The target is a single-stranded DNA-binding protein from Gammaproteobacteria.

Target sequence: MWTKLCRVGRDAELRYTASQKAVTNIVLAYDVGFGEQKRTQWIEATLWGKRAESMAQYLTKGKEVLLTGDDVETELYQKQDQSYGVKLKCVAANIEFTSDNSTQQQSNQQQYADQYSYPNQ

Starting minibinder sequence: GLTEAEAEREMRRAEAFFDEHDDAVEAIFDAVANGQSSPEDSELSRLIRRQLRYFQDLMNYLMGRRSYGQMYDELEREEAEEAAARRRQ

Backbone model:
Amino acid sequence: MWTKLCRVGRDAELRYTASQKAVTNIVLAYDVGFGEQKRTQWIEATLWGKRAESMAQYLTKGKEVLLTGDDVETELYQKQDQSYGVKLKCVAANIEFTSDNSTQQQSNQQQYADQYSYPNQ
Amino acid sequence: GLTEAEAEREMRRAEAFFDEHDDAVEAIFDAVANGQSSPEDSELSRLIRRQLRYFQDLMNYLMGRRSYGQMYDELEREEAEEAAARRRQ
Repeated sequence: MWTKLCRVGRDAELRYTASQKAVTNIVLAYDVGFGEQKRTQWIEATLWGKRAESMAQYLTKGKEVLLTGDDVETELYQKQDQSYGVKLKCVAANIEFTSDNSTQQQSNQQQYADQYSYPNQ
Repeated sequence: GLTEAEAEREMRRAEAFFDEHDDAVEAIFDAVANGQSSPEDSELSRLIRRQLRYFQDLMNYLMGRRSYGQMYDELEREEAEEAAARRRQ
């Protein structure tokens, strides 16, 4: 089991089986390194069933997500300059959004009788 | 290699396999969603994972004839455009 913070590389596309089970293949990216030496690592992930159906419309390019997977493989692909890149494949995955609390937290100064209170400074 | 019609047939065959084993497929994805670090390793579970990997390859073959080099080039172009837009703000 491993987990990685990623961004969605392109809008997700949804497909249905004959029995109406939803499946989506998701292209994701994360940065490796820092500064001017930073590079992008690509990863593909699959969602299935209710999660695929409910999440696909929100899995749009640039969205920040937390990817969880149980099996990850490396696969070579040939770049346009004929050198080789490496993509990751995660066949069975789960995805969670990371930014759902940001809009809610902007209104968070109300109504809290709490254990740790710092009224102002 | 594989023609488009053959790949479509193979994909439909894999879909039928998943539908036949629906509960076991759901259990694999549910385990991942619950943070299971070492799901039970049965022969059916291994076969399902192999079929899912094959299905994913078929989907990539039929839907995205685009190489990762082409996708990477496109994404870098878009990131440069976003950076330029931020400079105007």

All structures and binding outcomes here are predictions, with no experimental measurements behind them.

The first mutant changes F to M at position 29 and A to H at position 33, both in the binder's helix 2, and computed binding stays about level. M29 keeps the phenylalanine's contacts with target W48 and A92 but loses T46 and L47, while H33 adds hydrogen bonds to target R51 and N94. The gain may offset the loss. The starting design remains the reference, the design on which each mutant is built and against which it is judged.

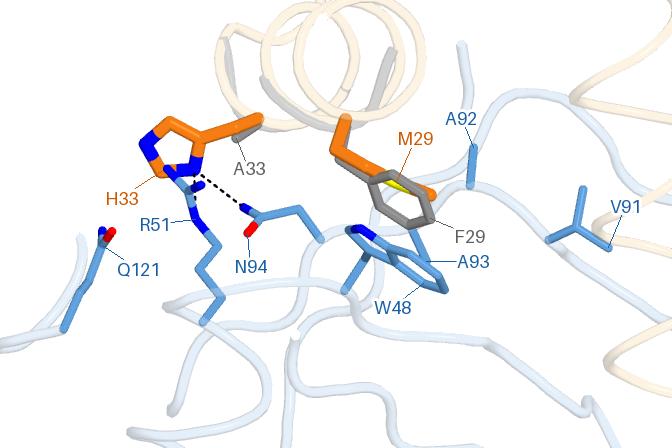
F to M at position 29 and A to H at position 33 near target W48, R51 and N94, with old side chains gray, new ones orange and target residues blue. The close-ups each come from a single predicted structure, whose polar contacts are dashed; the description keeps to bonds found in a majority of the models.

Changing Q to M at position 56, in helix 3, is expected to enhance affinity. Glutamine hydrogen-bonds to target N25 and T46, whereas methionine lies against target E44, A45, K89 and V91. In this background, a flexible nonpolar chain apparently more than repays the lost hydrogen bonds. This mutant becomes the reference.

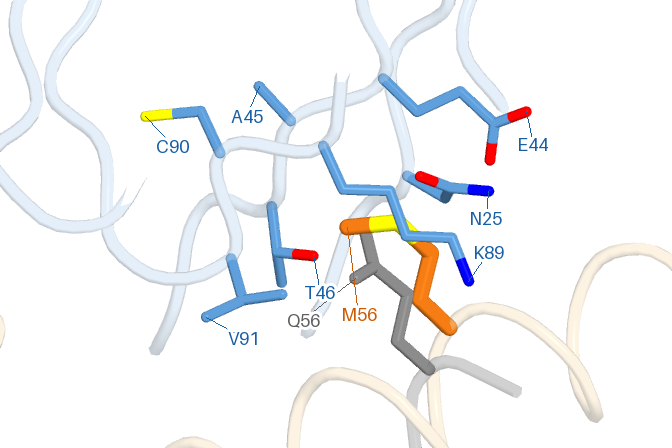
Q to M at position 56, among target N25, E44, T46, K89 and V91.

With A to H at position 33 and N to K at position 60, the binder is predicted to bind worse. H33 again bonds to target R51 and N94. In helix 3, K60 trades asparagine's hydrogen bonds to target R10, N25 and E44 for a salt bridge with E44, and brings its positive charge near target K87 and K89. Repulsion is a plausible cause, though the lysine is not tested alone.

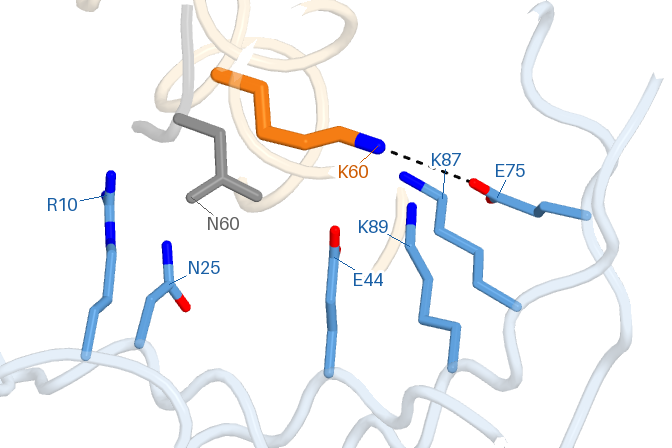
N to K at position 60, with target R10, N25, E44, K87 and K89.

Pairing F to Y at position 18, in helix 1, with R to Y at position 49, in helix 3, sends computed binding sharply down. Either ring at 18 rests on target W48. Y49 still touches target D70 but cannot reproduce arginine's salt bridges to D70 and D71, and binder E26 loses its bridge to target K21. The acidic patch probably prefers a cation, although either change could contribute.

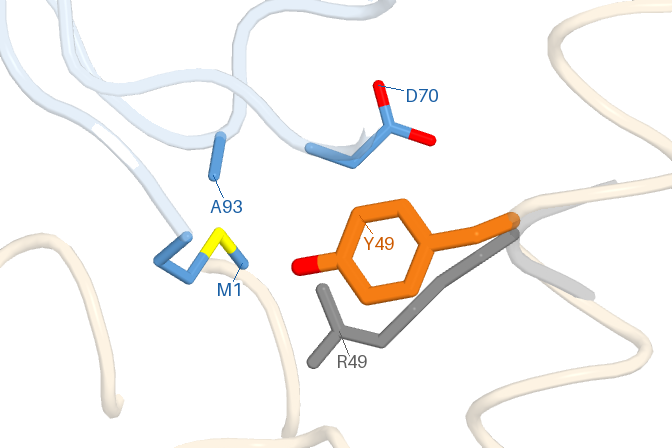
R to Y at position 49 near target M1, D70 and A93, with the old binder laid onto the new pose.

A mutant with S to T at loop position 42 and G to T at position 64, in helix 3, is predicted to bind better. Neither original residue has a lasting contact with the target, and of the new ones only T64 grazes it, at R10. Elsewhere, hydrogen bonds appear from the binder's R53 backbone to target K89 and from binder D73 to target Q80. The local contacts do not explain the gain. Both threonines join the reference.

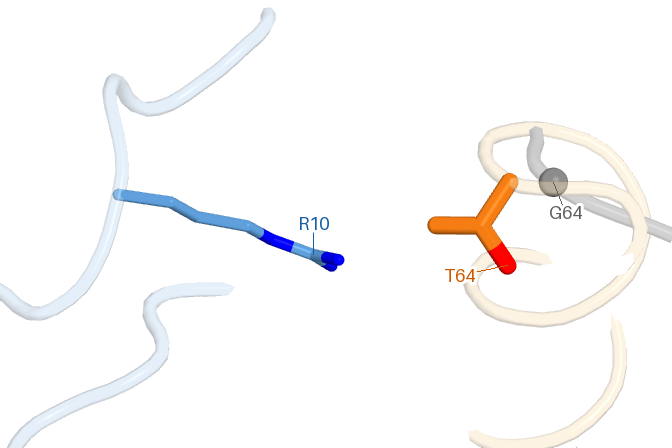
G to T at position 64, beside target R10.

Changing E to F at position 15, in helix 1, together with F to R at position 29 is expected to reduce affinity greatly. In the reference, binder E15 meets target T17 and the A18 backbone, and binder F29 covers target T46, L47, W48 and A92. The mutant cannot be placed reliably on the target, so its contacts are unknown. Putting a charge against that largely nonpolar patch may be costly.

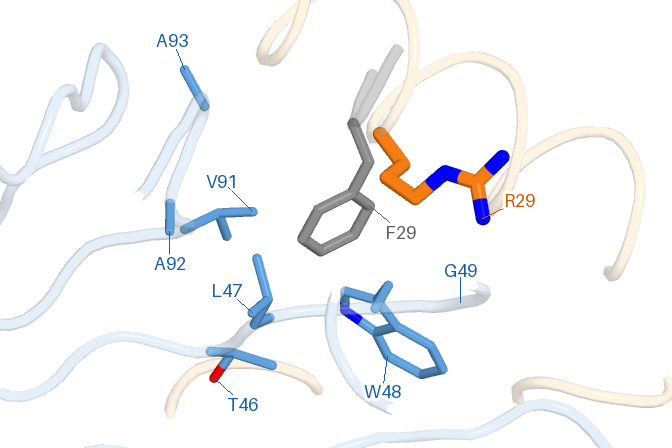
F to R at position 29, with target T46, L47, W48 and A92.

With F to W at position 29 and R to K at position 49, computed binding goes up. Tryptophan keeps the phenylalanine's contacts, reaches target V91 and hydrogen-bonds to the target's T46 backbone. K49 retains the salt bridge to target D71 but not that to D70. The indole, a broader ring with an NH donor, is the likelier source of the gain, but the changes are not separated. Both enter the reference.

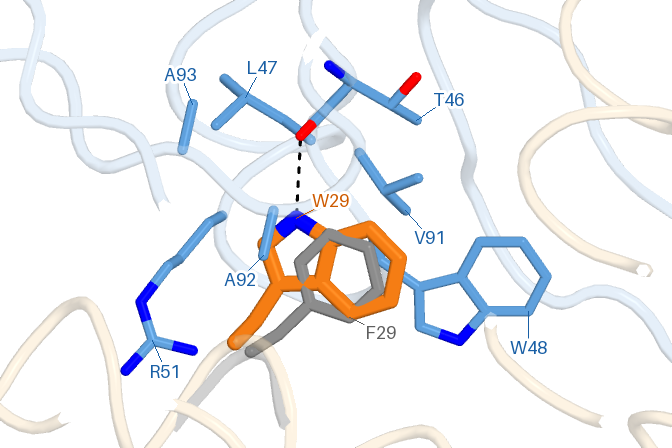
F to W at position 29, with target T46, L47, W48, V91 and A92.

E to D at position 76, in helix 4, leaves expected affinity essentially unchanged. The shorter acid keeps the hydrogen bond to target W42 but no longer lies against its ring, while binder K49 gains a salt bridge to target D70. The lost packing seems minor or compensated, and the reference keeps E76.

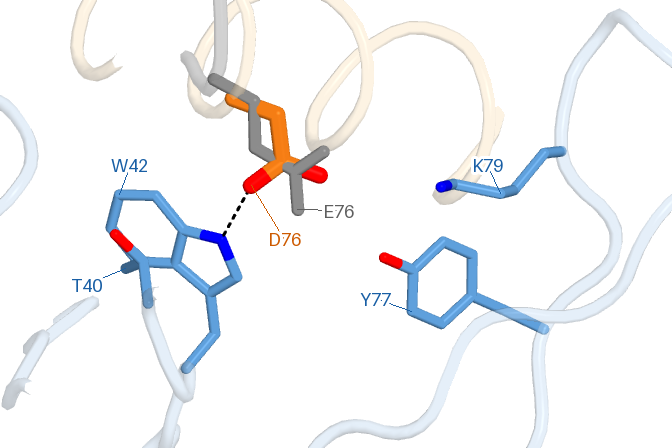
E to D at position 76, near target T40 and W42.

The mutant combining L to Y at position 52 with M to Q at position 56, both in helix 3, is predicted to bind worse. Y52 keeps target V91 but exchanges W48 for T46. Q56 gives up most of methionine's packing and hydrogen-bonds to target T46 and the C90 backbone. Binder W29 also loses touch with target L47, suggesting that the pair disturbs the nonpolar center of the interface.

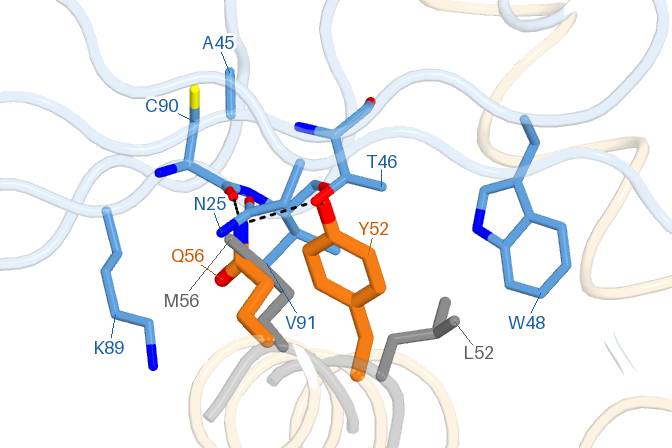
L to Y at position 52 and M to Q at position 56, with target T46, W48, C90 and V91.

Changing E to Q at both positions 15 and 78 is expected to reduce affinity. Q15 still touches target T17 but loses the salt bridge to R15 and the bond to the A18 backbone. In helix 4, Q78 only brushes target K61, with which glutamate pairs. Since the amides are close in size to the acids, the loss of charge probably matters at one or both sites.

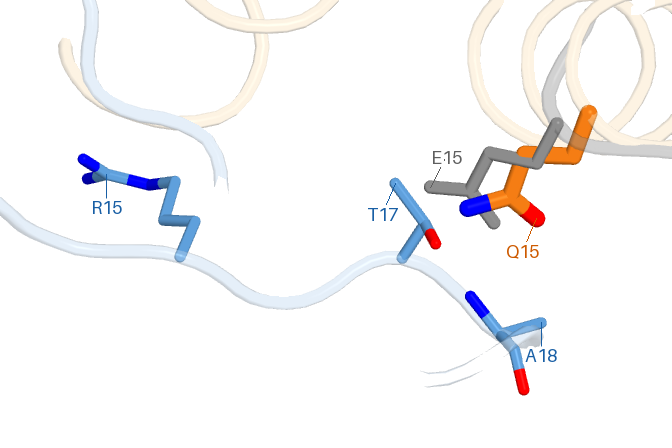
E to Q at position 15, with target R15, T17 and A18.

E to D at position 26, in helix 2, with E to V at position 76 takes computed binding far down. D26 keeps the salt bridge to target K21 and adds a hydrogen bond to W48, while V76 touches target W42 without glutamate's hydrogen bond. Binder W29 loses target L47, and binder D30 its bridge to target R51. The shorter acid may pull helix 2 out of place, but the contacts do not clearly account for so large a drop.

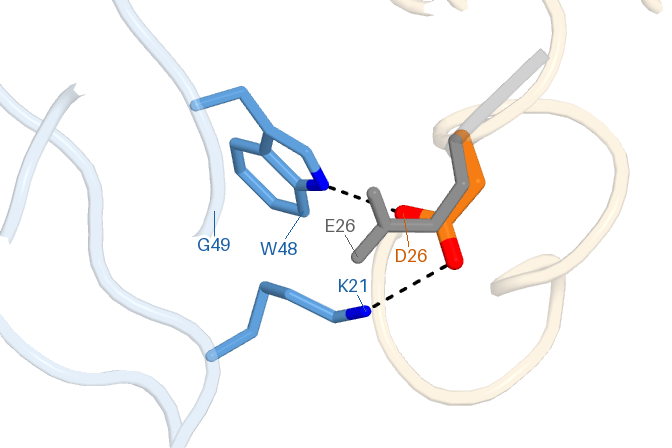
E to D at position 26, near target K21 and W48.

A binder carrying D to I at position 19, in helix 1, and F to Y at position 55, in helix 3, is predicted to bind much worse. Isoleucine loses aspartate's hydrogen bond to target S19 and finds no steady partner. The ring at 55 leaves target V23 and W48 for T17, perhaps because its new hydroxyl suits the nonpolar site poorly. Binder W29 also loses its bond to the target backbone.

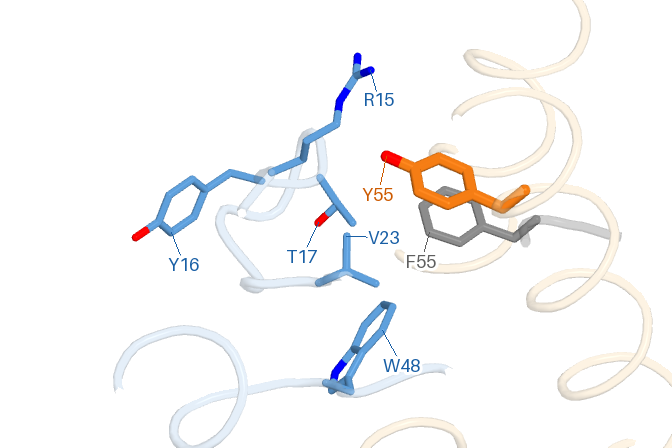
F to Y at position 55, with target T17, V23 and W48.

On its own, E to F at position 15 is expected to reduce affinity. The ring lies against target R15, T17 and V23, but cannot supply glutamate's salt bridge to R15 or its bond to the A18 backbone. Nonpolar contact appears a poor substitute for these polar interactions.

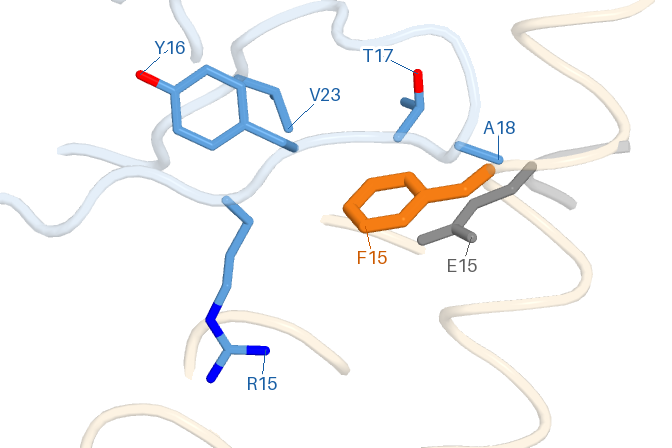
E to F at position 15, among target R15, T17, A18 and V23.

With V to L at position 25, in helix 2, and L to N at position 75, in helix 4, computed binding goes down steeply. Both positions keep their target partners, W48 and W42 respectively, so those contacts alone do not explain it. Binder L52 does lose target W48. The larger leucine may crowd that site, and polar asparagine may cover W42 less favorably.

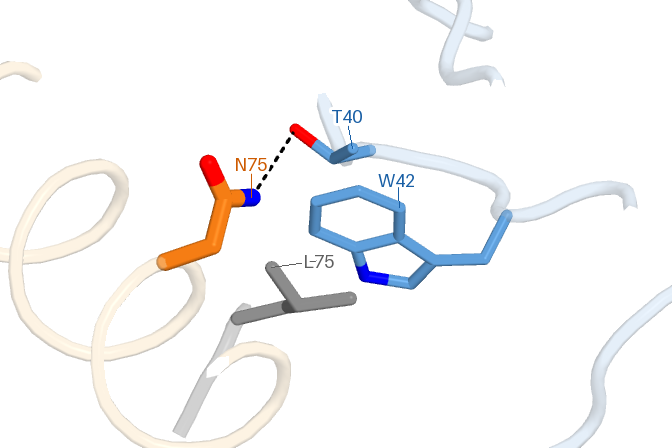
L to N at position 75 near target T40 and W42, with the old binder laid onto the new pose.

Combining E to Q at position 15 with W to H at position 29 gives a mutant predicted to bind far worse. No trustworthy model of its complex emerges. Glutamine lacks the charge that pairs with target R15, and histidine offers a smaller, more polar ring to the patch around target W48, so separate anchors may weaken together.

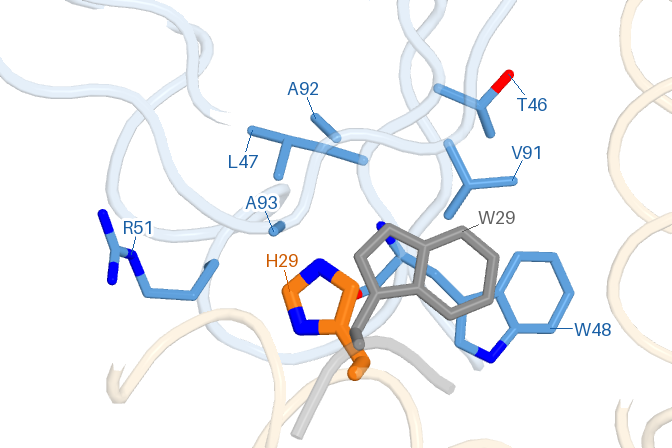
W to H at position 29, with target T46, L47, W48 and V91.

After E to A at position 79, in helix 4, computed binding is much the same. Alanine gives up a salt bridge to target R7, a hydrogen bond to T40 and contact with W42, while binder N60 and Y68 gain hydrogen bonds to target E44. Either these compensate or the glutamate contributes little. The reference stands.

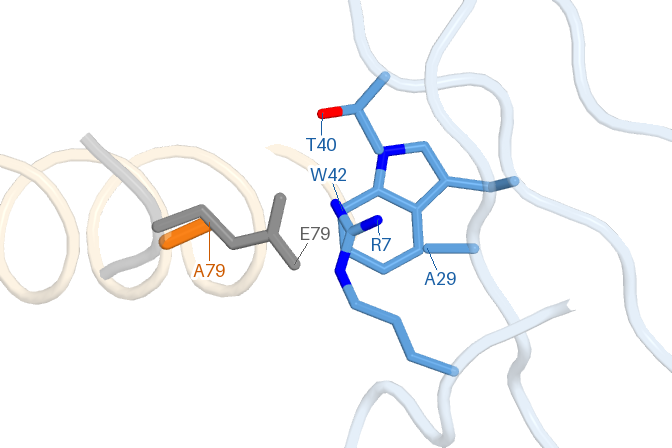
E to A at position 79, near target R7, T40 and W42.

M to Q at position 56, made alone, is predicted to bind about as well as the reference. Glutamine replaces broad packing with hydrogen bonds to target T46 and the C90 backbone, and binder N60 gains one to target E44. Methionine's earlier advantage thus seems to depend on its surroundings, and the loss seen when Q56 accompanies Y52 points to the tyrosine or the combination. M56 stays.

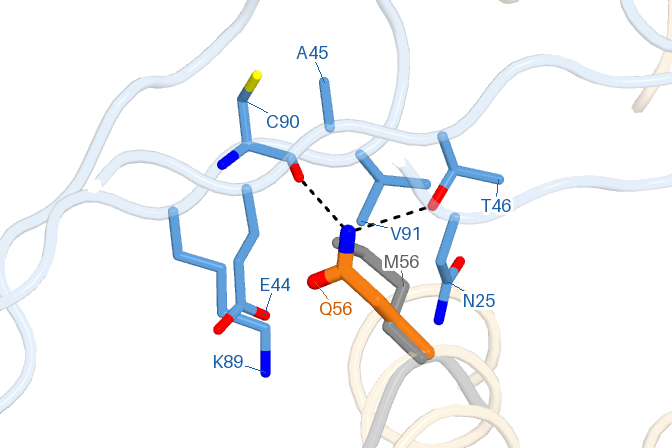
M to Q at position 56, with target N25, T46, K89 and C90.

The best design carries Q to M at position 56, S to T at position 42, G to T at position 64, F to W at position 29 and R to K at position 49. It is predicted to bind far better than the start, with a confidently modelled interface.

Final sequence: GLTEAEAEREMRRAEAFFDEHDDAVEAIWDAVANGQSSPEDTELSRLIKRQLRYFMDLMNYLMTRRSYGQMYDELEREEAEEAAARRRQ

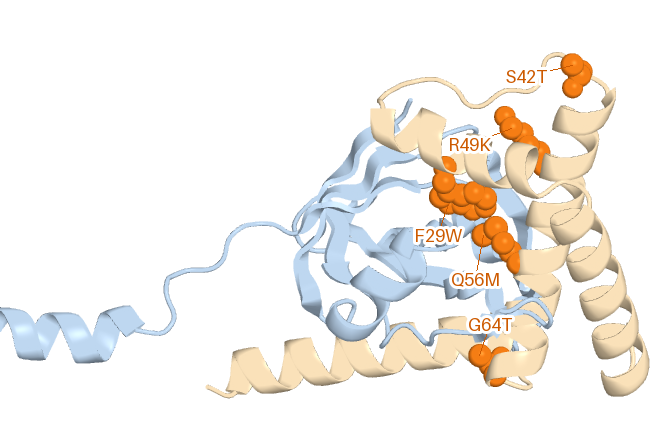
The final complex, with the target pale blue, the binder pale orange and side chains that differ from the start as orange spheres.

The predictions favor a nonpolar center over target T46, L47, W48, V91 and A92. On the binder this means a large aromatic at 29, with tryptophan also able to bond to the target backbone, supported by V25, L52 and F55. Position 56 takes methionine or, in the final setting, glutamine. Around this center, the favored designs match the target's polar groups: glutamate at binder positions 15, 26 and 78 for target R15, K21 and K61, aspartate at 19 for target S19, a cation at 49 for target D71, and neutral asparagine at 60. Near target W42 they keep leucine at 75, while 76 tolerates aspartate and 79 alanine.

The clearest thing to avoid is phenylalanine in place of the acid at binder position 15. With less certainty, because the changes come in pairs, the predictions also disfavor arginine or histidine at 29, tyrosine at 49, 52 or 55, lysine at 60, added bulk at 25, a shorter acid at 26, a polar residue at 75, and loss of the acids at 19, 76 and 78.